A tryptophan on a strand of gamma-glutamylcyclotransferase, from Gammaproteobacteria, marks the site where a 94-residue minibinder rests its first and third helices. All structures and binding outcomes here are computed, and none comes from an experiment.

Target sequence: MNSLFVYGSLAPGQSNQHLLAELPGSWQPAHVQGRLEQLSRGAAKGYLAIELDDKADEVPGLLFCSKALAGFWPRLDAFEGVAYRRVLTSARLENGSQVEAYVYEINRR

Starting binder: MSEKKKQIKRFRKSMERMAKYMRKLNKAAEETKGESSEKLIEAAMKALKELSKDEDIKELAEAVVRSPMLGVLIERGDKKGLKEFLKRFKKFVQ

Each step mutates the current lead, meaning the best binder so far.

## Step 1: Q7F, R23N, D56N

Problem: What do Q7F, R23N and D56N do to predicted affinity?

Solution: They lower it sharply. In helix 1, binder Q7 hydrogen-bonds to target Q38 and G46, and binder R23 forms a salt bridge with target E94; the binder's loop residue D56 has no lasting contact. Losing those polar links may matter, but the variant cannot be placed reliably on the target.

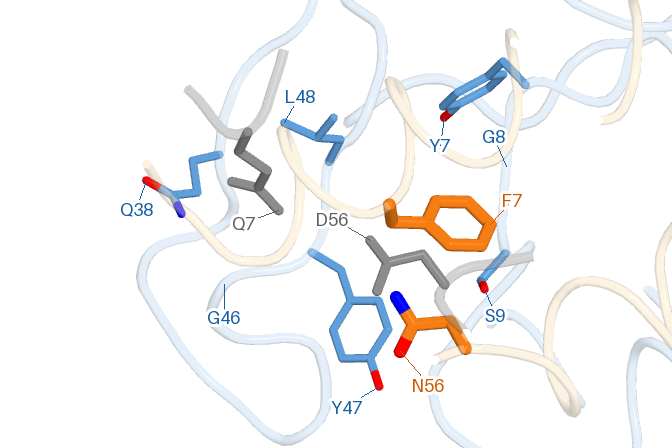
Q7F and D56N overlaid on the earlier pose near target S9, Q38 and G46, with old side chains gray, new ones orange and target residues blue. These views use one predicted model apiece and draw its polar contacts as dashes; the discussion ignores those that don't recur across predictions.

## Step 2: R66W, S67L

Problem: If you try R66W with S67L, what outcome do you anticipate?

Solution: A predicted decline. In helix 3, binder R66 pairs with target E22, while binder S67 hydrogen-bonds to target L23, G25 and W27. The new tryptophan finds no stable partner and the leucine only grazes the site, suggesting that this patch prefers polar groups.

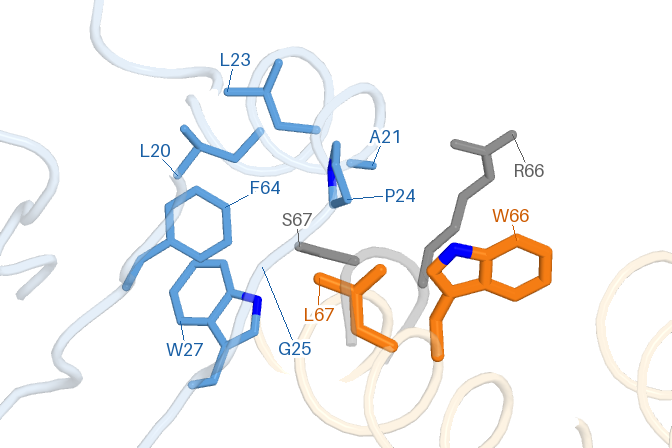
R66W and S67L near target A21, L23, G25 and W27.

## Step 3: A63S

Problem: The claim is that A63S improves on the current lead. Agree or disagree?

Solution: Disagree; it is predicted to bind worse. The helix 3 serine keeps alanine's packing and adds hydrogen bonds to the target backbone at Q17 and A21. However, binder S67 loses a bond to target G25, which may offset the gain.

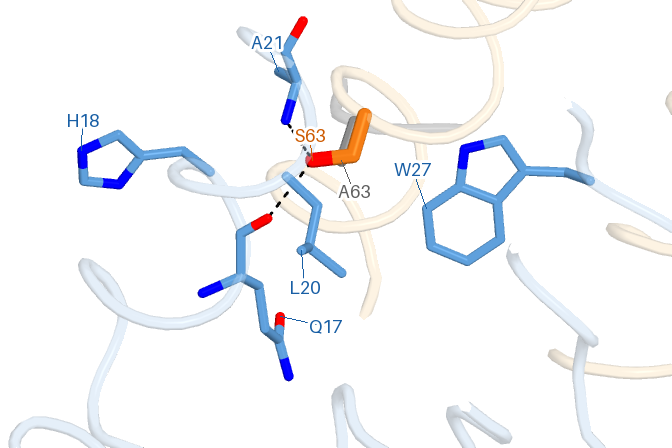
A63S beside target Q17, L20 and A21.

## Step 4: M22F, S67V, G71V

Problem: What do M22F, S67V and G71V do to modelled affinity?

Solution: They lower it greatly. In the current lead, binder M22 lies against target W27, Q28 and L62, and binder G71 skims target P24. Added bulk or the missing serine hydroxyl could be responsible, but the variant's placement is too uncertain to tell.

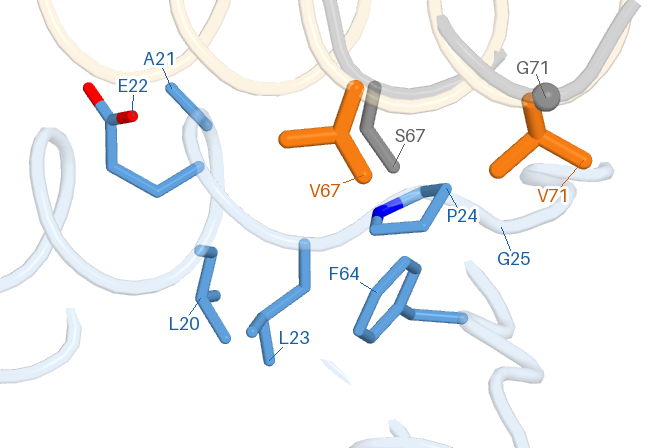
S67V and G71V overlaid on the earlier pose near target L23, P24 and G25.

## Step 5: F11Y, E62Y, A63S

Problem: What would you anticipate from F11Y, E62Y and A63S together?

Solution: A predicted improvement, and all three enter the current lead. In helix 1, binder Y11 keeps a ring among target Y7, L36 and L48 and adds hydrogen bonds to the target backbone at Y7 and P60. Binder Y62 merely brushes target A21, while binder S63 again bonds to target Q17 and A21. Since A63S alone fares worse, F11Y is a plausible source of the gain, though it is never isolated.

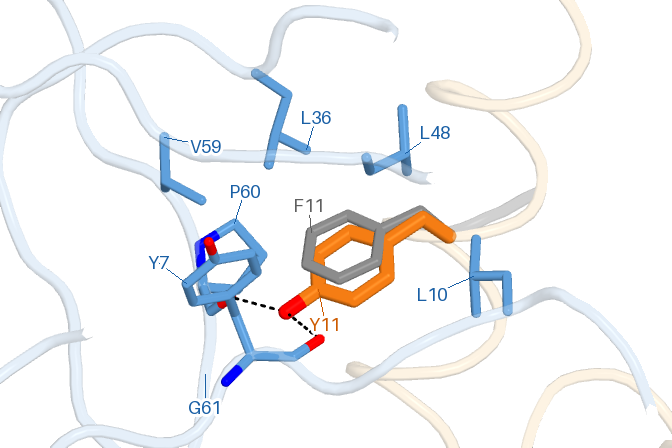
F11Y among target Y7, L10, L36, L48 and P60.

## Step 6: L60I

Problem: The claim is that L60I makes a better binder. Agree or disagree?

Solution: Disagree; computed binding weakens. The helix 3 leucine touches target Q17, W27 and L62, whereas isoleucine reaches only Q17. Branching closer to the backbone seems to fit less well, despite similar hydrophobicity.

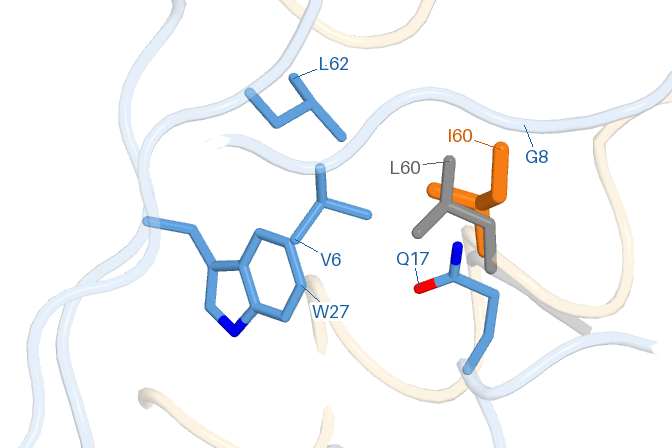
L60I near target Q17, W27 and L62.

## Step 7: N26M

Problem: What does N26M do to predicted affinity?

Solution: It lowers it. Both asparagine and methionine at this helix 1 position make only glancing contact with target W27, and binder Q7 even gains packing against target Q38. The contacts leave the decline unexplained.

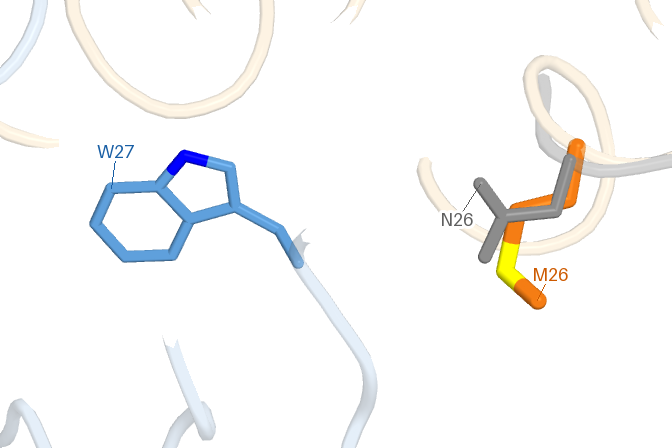
N26M beside target W27.

## Step 8: Y62H, G71Q

Problem: If you try Y62H with G71Q, what do you expect?

Solution: A decline in modelled binding. Binder position 62 stays marginal, while binder Q71 settles against target P24 and G25. Nearby, binder S67 loses its hold on target W27, and binder L70 leaves target E22, so the new packing may unsettle helix 3.

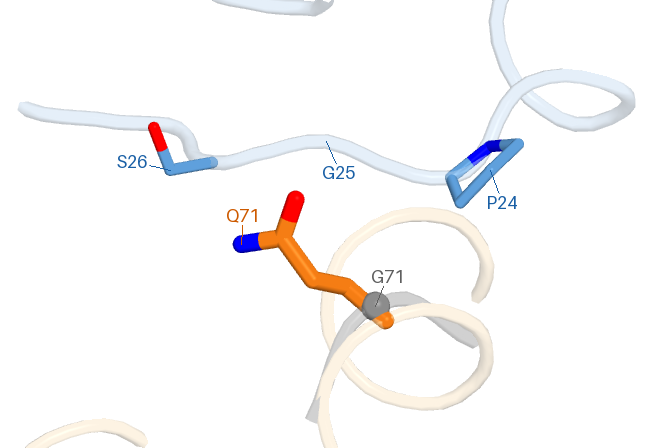
G71Q near target P24, G25 and S26.

## Step 9: I57L, S67Y

Problem: The claim is that I57L with S67Y beats the current lead. Agree or disagree?

Solution: Disagree; predicted binding is worse. The binder's loop residue L57 gains packing against target L10, but binder Y67 trades serine's network for a bond to the target backbone at A21. Binder S63 also loses its hydrogen bonds to the target. The ring is probably too large for serine's niche.

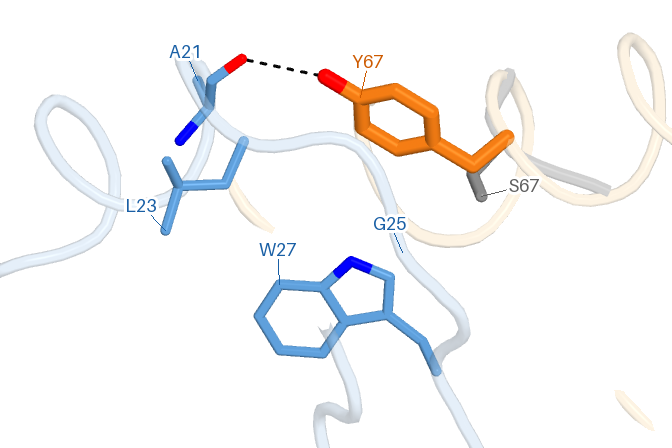
S67Y near target A21, L23, G25 and W27, with the old binder overlaid on the new pose.

## Step 10: D56L, S63P, P68E

Problem: What do D56L, S63P and P68E do to computed affinity?

Solution: They lower it. Binder E68 gains bonds to the target backbone at G25 and W27, while binder L56 makes no persistent contact. Binder P63 loses serine's hydrogen bonds and touches only target A21. A proline here may distort helix 3, though this step cannot separate the effects.

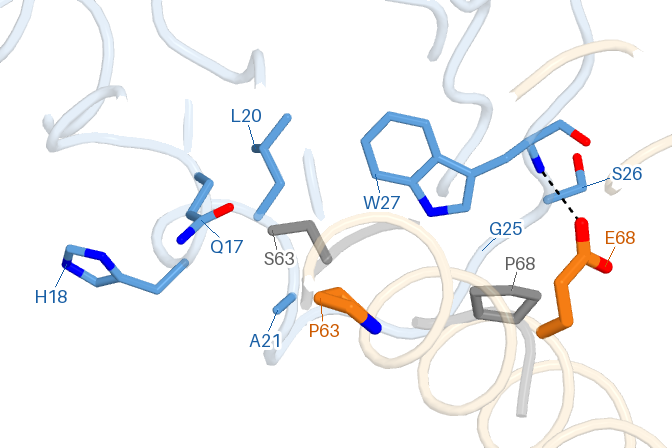
S63P and P68E near target Q17, A21, G25 and W27.

## Step 11: K4E, F89Y

Problem: What outcome would you anticipate from K4E with F89Y?

Solution: Better predicted binding, so both join the current lead. Binder position 4, in helix 1, gives up its salt bridge with target E37, instead lying against target E37 and Q38 and bonding to the latter's backbone. In helix 4, binder Y89 just reaches target A21. Either mutation could supply the gain.

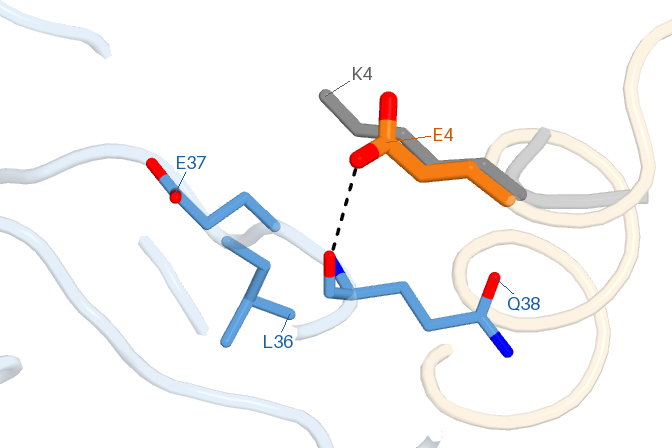
K4E beside target L36, E37 and Q38.

## Step 12: N26E, S67V, L70W

Problem: The claim is that N26E, S67V and L70W improve binding. Agree or disagree?

Solution: Disagree; the prediction is weaker binding. Binder V67 touches target G25 and W27 without serine's hydrogen bonds. Binder W70 loses leucine's packing against target E22 and P24, and binder E26 has no stable partner. The losses along helix 3 are a likely cause.

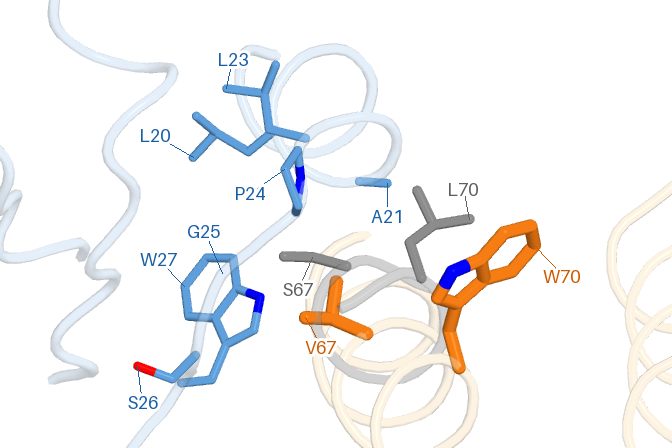
S67V and L70W near target P24, G25 and W27.

## Step 13: R23H

Problem: What does R23H do to predicted affinity?

Solution: It lowers it. The salt bridge with target E94 becomes a hydrogen bond, and contacts around binder S67 shift. Histidine is shorter and mostly neutral, so arginine's reach and charge probably suit this acidic partner better.

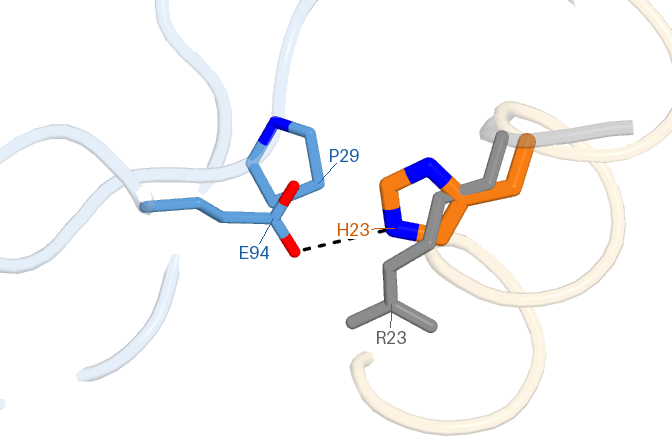
R23H near target P29 and E94.

## Step 14: A19V

Problem: If you try A19V, what do you anticipate?

Solution: A computed decline. Either side chain rests on target P29 from helix 1, but with valine, binder Y11 loses its bond to target G8 and binder S67 its bonds to target G25. The extra bulk may nudge the binder out of alignment.

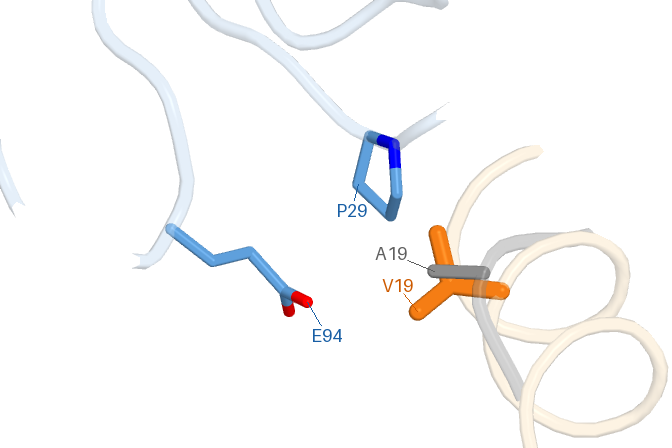
A19V near target P29 and E94.

## Step 15: P68E

Problem: The claim is that P68E alone beats the current lead. Agree or disagree?

Solution: Agree; it is predicted to bind better and is carried forward. Proline's packing against target W27 gives way to a hydrogen bond with that residue's backbone. Binder V64 gains contact with target L62 as binder M22 and L60 lose it, and binder I74 reaches target P24. Bonding to the strand plausibly helps, which suggests that the accompanying mutations cause the decline in step 10.

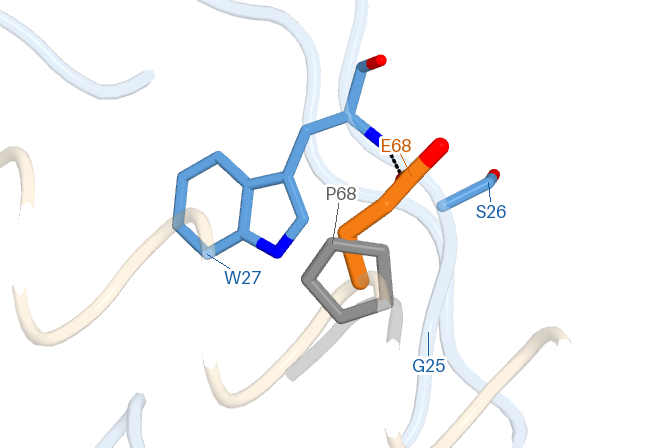
P68E beside target G25, S26 and W27.

## Step 16: R12W, D56M

Problem: What do R12W and D56M do to modelled affinity?

Solution: Nothing meaningful, so the current lead stays. In helix 1, binder W12 exchanges arginine's bond to the target E58 backbone for packing against target L36 and V59. Binder M56 meets target L10, but binder Q7 loses its hydrogen bonds. Gains and losses may cancel.

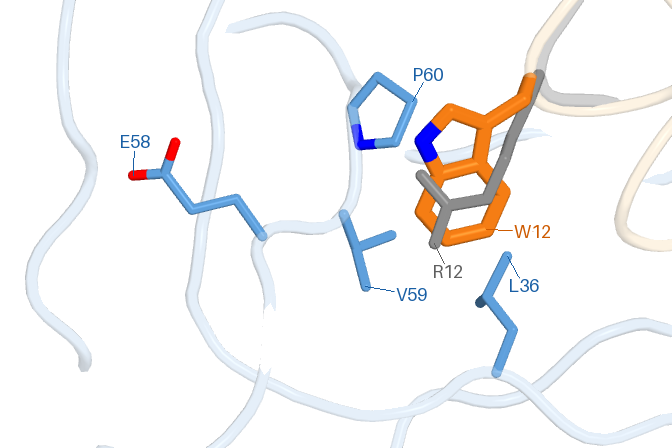
R12W near target L36, E58, V59 and P60.

## Step 17: R12Y, G71F

Problem: If you try R12Y with G71F, what do you expect?

Solution: Essentially no change in predicted binding, and neither is kept. Binder Y12 reproduces arginine's contacts with target E58 and P60. Binder F71 covers target P24, G25 and S26 while binder I74 loses P24, perhaps an even trade.

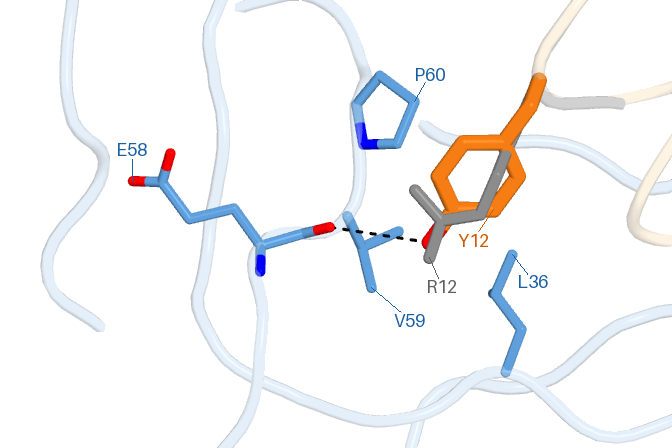
R12Y near target E58, V59 and P60.

## What this target wants

The best design carries K4E, F11Y, E62Y, A63S, P68E and F89Y. It is predicted to bind far better than the start, with a confidently modelled interface.

Final binder: MSEEKKQIKRYRKSMERMAKYMRKLNKAAEETKGESSEKLIEAAMKALKELSKDEDIKELAYSVVRSEMLGVLIERGDKKGLKEFLKRYKKFVQ

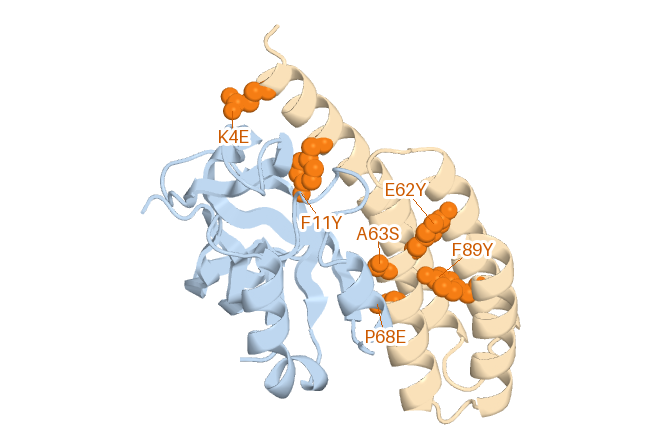
The final complex, with the target pale blue, the binder pale orange and side chains that differ from the start as orange spheres.

The predictions favor close packing combined with hydrogen bonds to the target's backbone. On binder helix 1, that means a ring at 11, apparently best with tyrosine's hydroxyl, a small alanine at 19, and arginine at 23 facing target E94. Binder E4 and Q7 supply polar contacts around target Q38, while binder position 12 appears to tolerate aromatic residues.

On binder helix 3, the predictions favor leucine at 60, a small hydrogen-bonding serine at 67 and glutamate at 68 reaching the backbone of target W27, with binder R66 and L70 lining the neighboring target helix and loop. They disfavor branching near the backbone at binder positions 19 and 60. Larger residues at 67 and proline at 63 also look best avoided, although they are tried only alongside other mutations.